The target is an NYN domain-containing protein from Trebonia: MSVPSEVSKVRRLHKPSYRWRFPDRALHLVDIENLAGSARPSLAVVSEVQGRYMARLAFGADDQVVMAASHRGLLDAACGWPHARYRVRSGRDGADLELIDVLEHENVAARFRHVVIGSGDGIFGGAAAMLADRGVYVTVVSLRRSLSPGLARVASDVVYLDAPLATAA

The starting binder is a nanobody, numbered sequentially rather than by an antibody scheme: QVQLQESGGGLVQAGGSLRLSCAASGFTFRIALTGWYRQAPGKEREFVAWIYEDGTTSYADSVKGRFTISRDNAKNTVYLQMNSLKPEDTAVYYCARLELGYPGSTPYWGQGTQVTVSS

The two are predicted to dock like this:
């Protein structure tokens, strides 16, 4: 019922009074260490990764970002890419496991028609396939060399952060 | 108003000890990662230590074994006990806090407290 003041500024192009207004939003699940190619990316590197990410994706006002990192990397990540929901888990694949926990336990397929996985790690393959089976459009964002072939096969779309920007028409 | 207030800095001889405090006020969420960074003149700000709500801690290699981070939940305060101080520990020490699981979160920083270790 209540809408935060930031959300109240969202412009509407048309207004069907009895229809759901949230089916176009995306959930972004970001493993910042994977996208940066570094275990503890500096603030400057994180900020650069965010810039490359935002330049390649159509980011809607109602999109949500969940970012995961290790305990040692998380504050620098949040400084470089602020205003997300942050999860923390250290150890091998810790960030990816936190993001998979979101996919498995937060009813994502019922709440989002578009999910963006900001990791090339093959550990996401099962979760991505499950989302796709439920009709969710799954975009994978990765560096070219980091992308698991298994994850690429189940994704609806792949966006490479190290590719040249497409020229807008 | 959301605030982090550091205290406990000062001048100390090498081999000595100091205890820094970071008192948090105005925060709504209690699940947070709280930690300490430091910045020496002419250097970039560097990680020192973190503590998570479940007591999980992490330390920079340069301070491991000498510094201990701890939390007093009743006072909403995080401490950094600094033992066996060296001149290279001289820096402004900043407390930082990031609330977790909260959409639209951003790090909060204190204003810093000076630590000076003389030889």
């Amino acid at each position: 019922m209540s809408v935060p003041s930031e959300v109240s500024k969202v412009r509407r192009l048309h207004k069907p009074s009895y229809r759901w207004r949230f089916p176009d939003r995306a959930l972004h699940l970001v493993d910042i260490e994977n996208l940066a190619g570094s275990a503890r990316p500096s603030l400057a590197v994180v900020s650069e990764v965010q810039g490359r990410y935002m330049a390649r994706l159509a980011f809607g006002a109602d999109d949500q970002v969940v970012m995961a990192a290790s305990h040692r990397g998380l504050l620098d990540a949040a400084c470089g890419w602020p205003h997300a929901r942050y999860r923390v888990r250290s150890g091998r694949d810790g960030a990816d496991l936190e993001l998979i926990d979101v996919l498995e336990h937060e009813n994502v397929a019922a709440r989002f028609r578009h999910v963006v996985i900001g990791s090339g790690d093959g550990i996401f393959g099962g979760a991505a396939a499950m989302l796709a089976d439920r009709g969710v459009y799954v975009t994978v964002v990765s560096l070219r060399r980091s992308l698991s072939p298994g994850l690429a096969r189940v994704a609806s779309d792949v966006v490479y952060l190290d590719a040249p920007l497409a020229t807008a028409a | 108003q959301v605030q982090l207030q550091e205290s406990g800095g000062g001048l100390v001889q090498a081999g000595g000890s100091l205890r820094l405090s970071c008192a948090a006020s105005g925060f709504t969420f209690r699940i947070a990662l709280t930690g300490w960074y430091r910045q020496a003149p002419g250097k970039e700000r560097e990680f020192v230590a973190w503590i998570y709500e479940d007591g999980t801690t992490s330390y920079a290699d340069s301070v491991k074994g000498r510094f201990t981070i701890s939390r007093d939940n009743a006072k909403n305060t995080v401490y950094l006990q600094m033992n066996s101080l060296k001149p290279e520990d001289t820096a402004v020490y900043y407390c930082a806090r990031l609330e977790l699981g909260y959409p639209g979160s951003t790090p909060y920083w204190g204003q810093g407290t000076q630590v000076t270790v003389s030889s």

All structures here are models, and the effects on binding are estimates drawn from them, untested by experiment.

The first mutant is S58D, in the binder's CDR2, where the serine rests against target R72. Predicted binding improves, and S58D becomes the current lead. D58 only grazes R72, though its negative charge plausibly suits that positive neighbor. Elsewhere, binder R45 gains a salt bridge to target D76, while binder Y37 and W50 lose hydrogen bonds, so the cause may not be purely local.

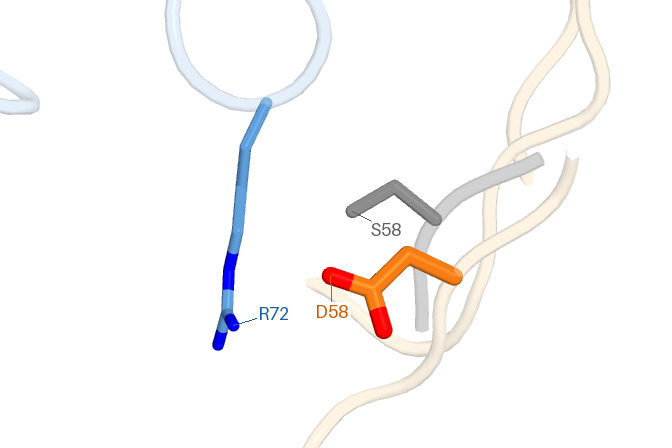
S58D beside target R72, with the old side chain gray, the new one orange and the target blue. Here and below, any dashes link polar atoms that lie close in one sampled model; the description keeps to bonds found in a majority of the models.

Next comes L98S/G104Y/S105T, all in CDR3. L98 lies against target L74, A78 and Y86; G104 makes a backbone hydrogen bond with target A84, and S105 does so with H83 and A84. The combination seems strongly unfavorable to modeled binding and is dropped. The binder shifts: Y104 hydrogen-bonds to target E106, T105 pairs with the backbone of target Y86, and S98 hardly reaches the surface. Lost hydrophobic contact and altered backbone pairing are both plausible causes.

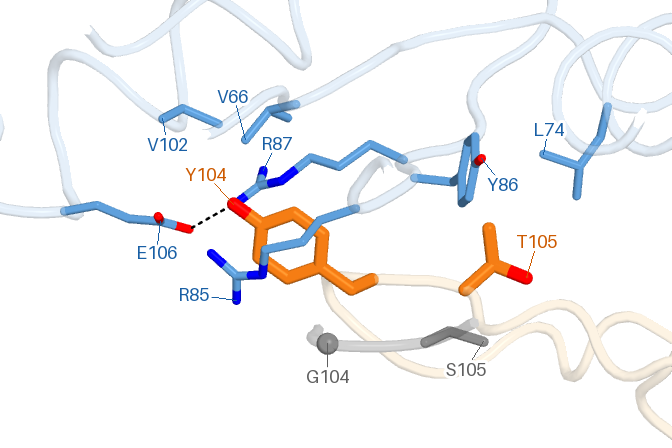
G104Y and S105T near target R85, Y86, R87 and E106, with the old binder overlaid on the new pose.

L33Y/E53S/G101T changes one residue in each CDR. L33 contacts target H71, L74 and L75, E53 has no steady partner, and G101 shares a backbone hydrogen bond with target Y86. This sequence is predicted to bind more tightly and becomes the current lead, with S58D retained. Y33 keeps both leucine contacts and hydrogen-bonds to the H71 backbone, while neither S53 nor T101 steadily touches the target. Binder Y37 also gains hydrogen bonds to target D76 as binder R45 loses its salt bridge. Tyrosine's pairing of a nonpolar ring with a hydroxyl may suit this spot, but this mutant alone cannot assign credit.

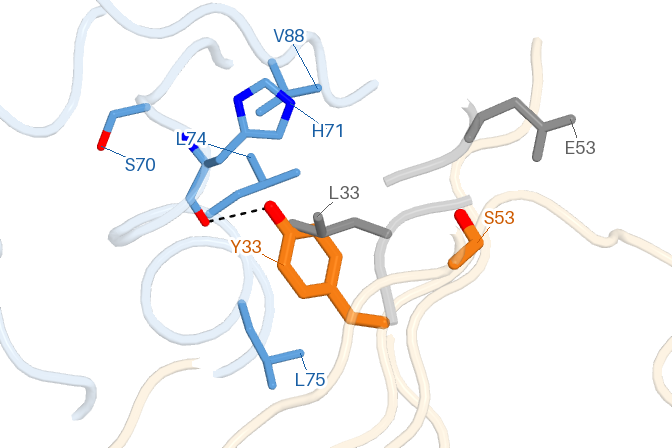
L33Y and E53S, shown with target H71, L74 and L75.

S105L replaces the CDR3 serine whose backbone bonds to target H83 and A84. On its own, it appears to disfavor predicted binding strongly, and the lead stands. The model cannot place the binder reliably, so there are no new contacts to read. A residue that binds through its backbone still needs room for its side chain, and leucine may be too large.

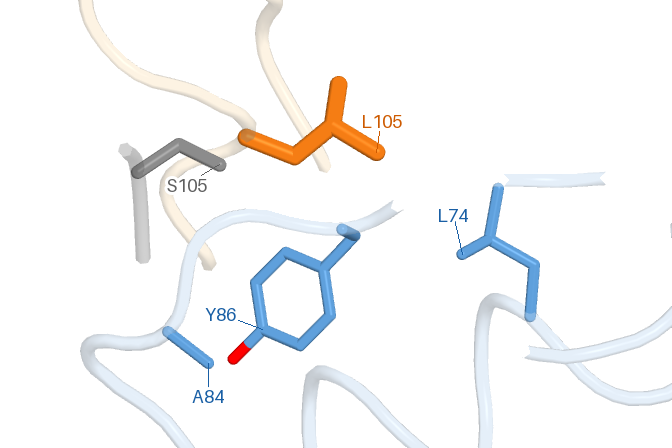
S105L with target L74, A84 and Y86.

T106D alters the next residue, which leans on target H83. Computed affinity holds about steady, so the lead keeps threonine. D106 hydrogen-bonds to both the side chain and backbone of H83, but binder S105 loses its backbone bonds to target H83 and A84. The gains and losses may roughly cancel.

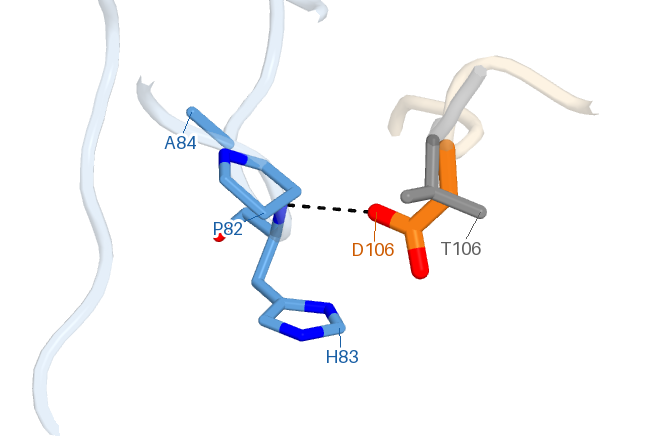
T106D with target P82, H83 and A84.

Y33L restores the original leucine where tyrosine bonds to the target's H71 backbone and contacts its L74 and L75. Predicted binding is greatly reduced, and Y33 stays. L33 still touches both leucines but has no hydroxyl for the hydrogen bond, and binder D58 loses a salt bridge that it makes with target R40 in the lead. This reversion isolates position 33, showing that the tyrosine matters in this background, probably in part through its hydrogen bond.

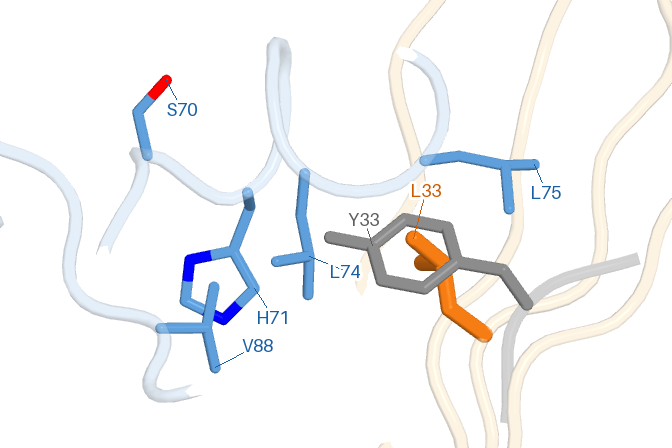
Y33L with target H71, L74 and L75.

Y33P/D58L/S105F changes that same tyrosine, the aspartate that pairs with target R40 and R72, and the serine bonded to target H83 and A84. In the current lead, the set seems highly unfavorable to predicted binding and is discarded. No dependable binding geometry emerges. Proline lacks the hydroxyl, leucine lacks the charge and phenylalanine adds bulk, and any of these could contribute.

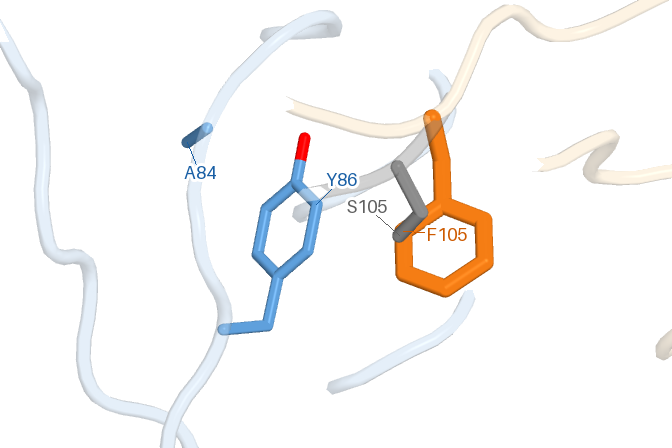
The S105F substitution with target A84 and Y86.

Y33W/Y102F/S105P again alters Y33, beside target H71, and S105, beside target H83 and A84, along with Y102, which lies against target R85. The sequence is expected to bind far more loosely and is not kept. Its placement is uncertain, so contacts cannot explain the result. Proline has no backbone NH to donate and could disrupt the pairing at 105, though the aromatic swaps may matter too.

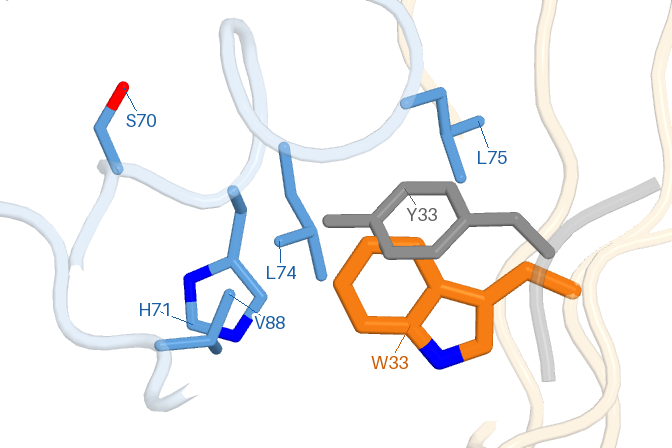
The Y33W substitution with target H71, L74, L75 and V88.

S105V puts a compact, branched side chain on the backbone that pairs with target H83 and A84. By itself, it appears to weaken modeled binding sharply, and serine stays. The model finds no convincing complex. Since valine fares badly as leucine does, even modest nonpolar bulk may disturb this stretch of CDR3.

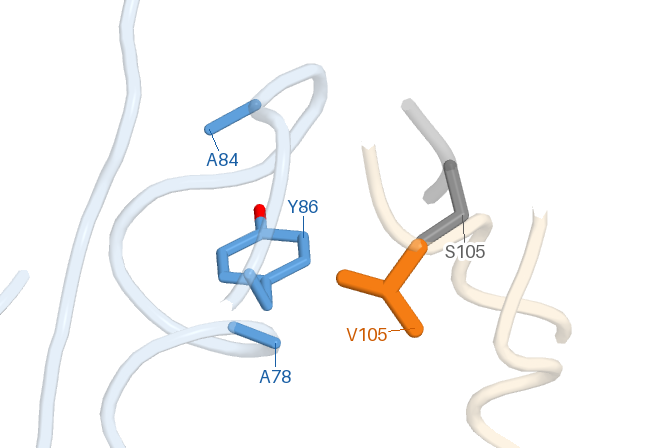
S105V overlaid on the earlier design's pose, with target A78, A84 and Y86.

In G35A/Y52F/Y102H, the original glycine just brushes target L75, Y52 contacts target H71, and Y102 contacts target R85. Predicted affinity declines steeply, leaving the lead unchanged. A35 now presses on L75 and F52 still meets H71, but H102 has no steady contact. Binder W50 loses L75, and binder Y37 loses target L43. Crowding near L75 or the missing R85 contact could be responsible.

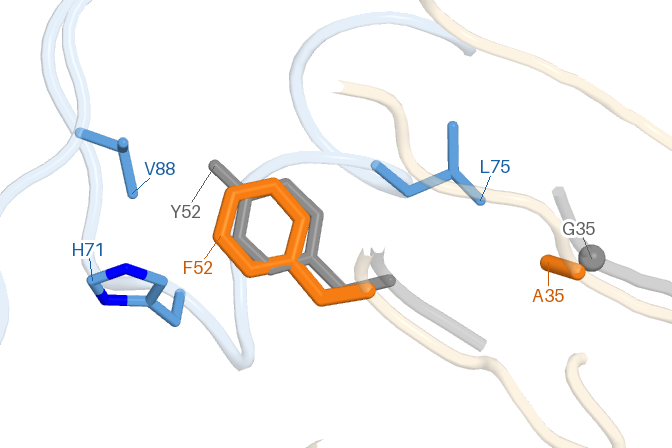
Y52F and G35A with target H71, L75 and V88.

Y33V/A96W/P107M replaces the tyrosine bonded to target H71, an alanine that skims target C79, and a proline seated against target A78, C79 and P82. Computed binding is much reduced, and the mutant is set aside. With no trustworthy pose, the cause remains open. Valine cannot make tyrosine's hydrogen bond, and tryptophan may overfill the space near C79.

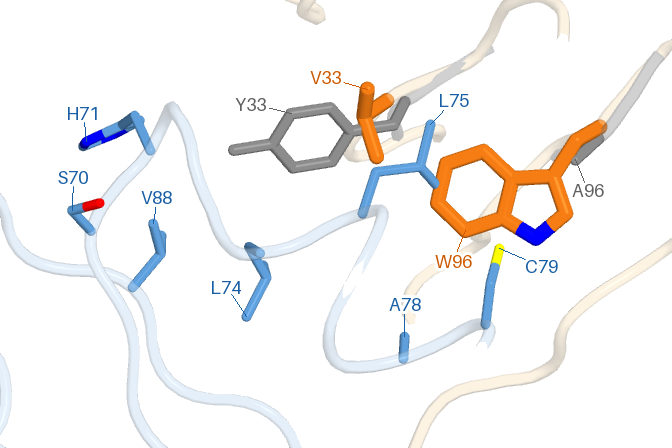
Y33V and A96W overlaid on the earlier design's pose, with target H71, L75 and C79.

S105T keeps the hydroxyl and adds a methyl group to the residue paired with target H83 and A84. It seems very unfavorable to modeled binding and is not adopted. T105 makes only glancing contact with target H83, A84 and Y86, and the backbone bonds are gone. Together with leucine and valine, threonine suggests that added size or branching, more than lost polarity, is the trouble.

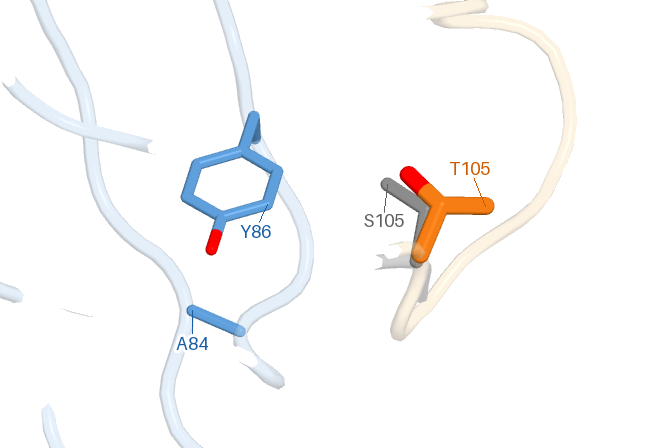
S105T with target A84 and Y86.

P103T changes a CDR3 proline that only lightly touches target R85. Taken alone, it appears to disfavor predicted binding heavily, so proline remains. T103 touches R85 just as lightly, but binder Y33 loses its hydrogen bond to target H71, and binder Y52 loses contact with that histidine. The local contacts explain little; proline's rigidity may hold the loop in a shape that seats the rest of the binder.

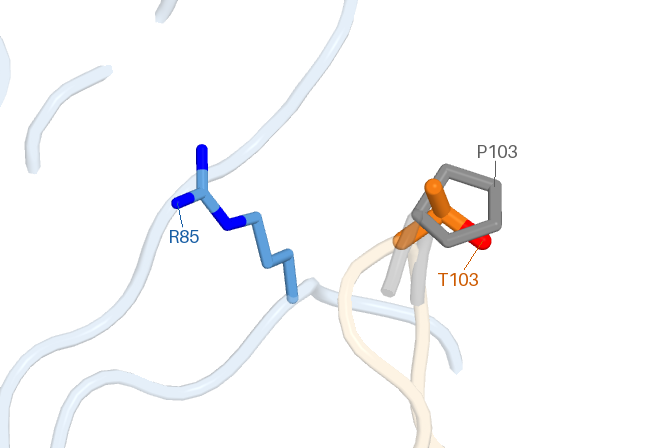
P103T beside target R85.

In W50Y/L98I/T106V, the original tryptophan spans target H71, R72 and L75, the leucine meets target L74, A78 and Y86, and the threonine meets target H83. This sequence is predicted to bind much more loosely and is dropped. Y50 reaches only H71, I98 trades A78 for L75, and V106 has no stable partner. Reduced coverage of the target is a likely reason, though no single substitution can be blamed.

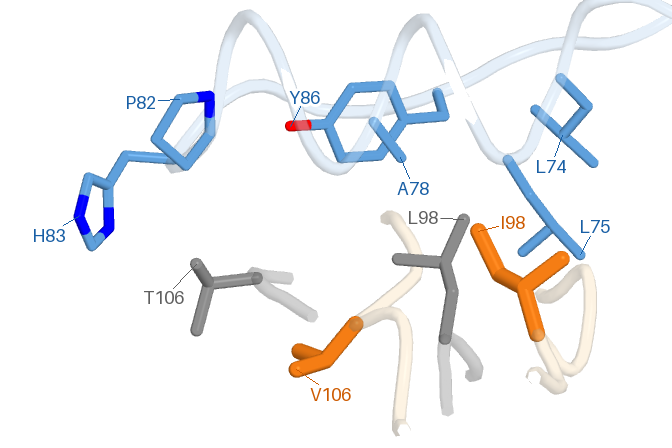
L98I and T106V with target L74, L75, A78, H83 and Y86.

G35F/W50Y/S105F alters the glycine near target L75, the tryptophan across target H71, R72 and L75, and the serine paired with target H83 and A84. Modeled affinity falls sharply, and the lead holds. The binder moves, leaving F35 against target L74, Y50 against H71 and F105 against Y86. The backbone pairing at 105 and the hydrogen bond from binder Y33 both vanish, perhaps because the added rings cannot fit the earlier arrangement.

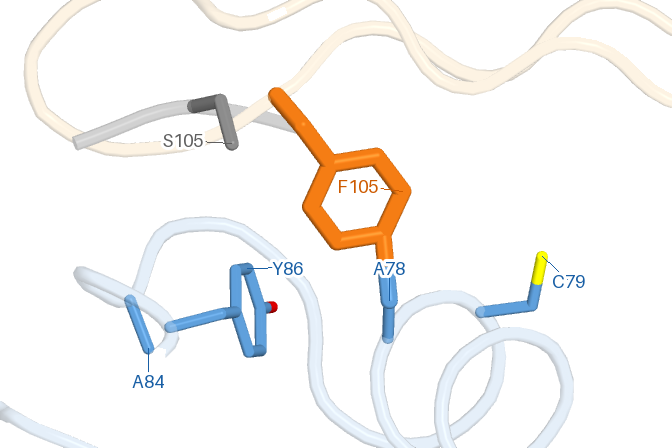
The S105F substitution with target A78, C79, A84 and Y86.

Y52H/D58I/S105R changes the tyrosine on target H71, the aspartate bridging target R40 and R72, and the serine bonded to target H83 and A84. The combination seems deeply unfavorable to computed binding and is not carried forward. No reliable pose is available to interpret. Isoleucine cannot form salt bridges, and arginine may be too large at 105, but their effects cannot be separated from that of Y52H.

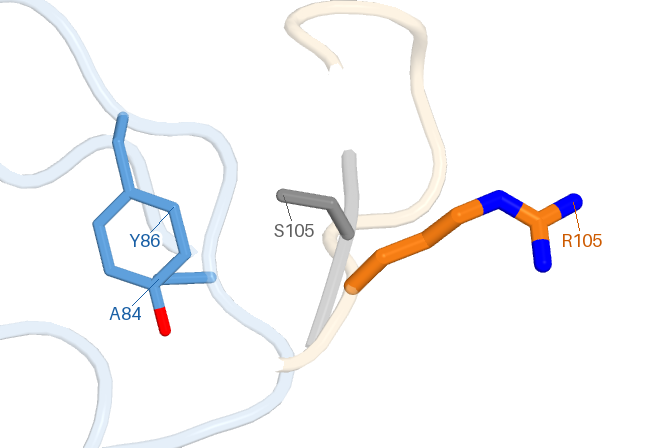
The S105R substitution with target A84 and Y86.

G35S adds a small polar side chain in CDR1, where glycine scarcely reaches target L75. On its own, it appears to weaken predicted binding greatly, and glycine stays. S35 contacts L75, but binder Y33 loses its bond to target H71, and binder Y37 loses target L43 and C79. Alanine and phenylalanine here, in combined mutants, also came with lost neighboring contacts, so a side chain at 35 may wedge the surfaces apart.

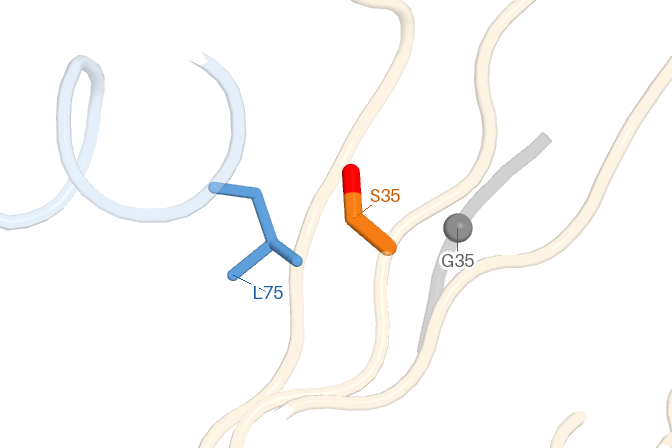
G35S beside target L75.

The best design overall is L33Y/E53S/S58D/G101T, which has a confidently modeled interface and is predicted to bind far better than the start: QVQLQESGGGLVQAGGSLRLSCAASGFTFRIAYTGWYRQAPGKEREFVAWIYSDGTTDYADSVKGRFTISRDNAKNTVYLQMNSLKPEDTAVYYCARLELTYPGSTPYWGQGTQVTVSS

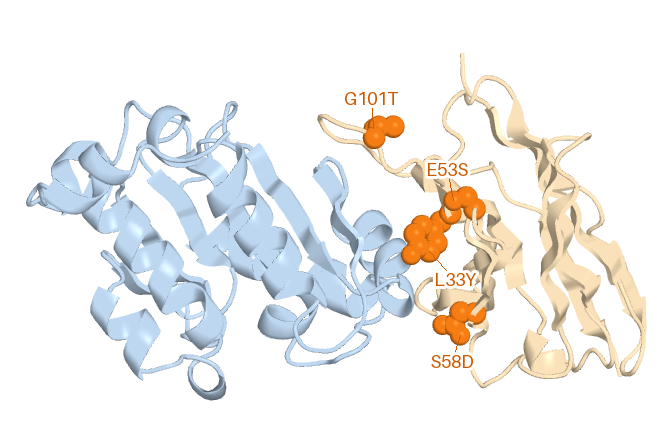
The final complex, with the target pale blue, the binder pale orange and side chains that differ from the start as orange spheres.

The predictions favor a binder that covers the target's helical patch of L74, L75, A78 and C79 with aromatic and nonpolar side chains, here Y33, Y37, W50, L98, L100, P107 and W109. Polar contacts surround this patch. Tyrosine at binder 33 bonds to the target's H71 backbone, tyrosine at 37 bonds to its D76, and aspartate at 58 pairs with its R40 and R72. Binder Y52 and Y102 add ring contacts with target H71 and R85, respectively. Of the retained substitutions, L33Y and S58D have support from single mutants, whereas E53S and G101T are never tested alone.

The models also favor residues that seem to permit a close fit: glycine at binder 35, proline at 103, and serine at 105, whose backbone pairs with target H83 and A84. Binder position 106 accepts threonine or aspartate. The changes to avoid are added bulk at 35 or 105, even a single methyl group on the serine, and replacement of Y33 or P103. Nonpolar residues at 58 also look unpromising, although they appear only alongside other substitutions.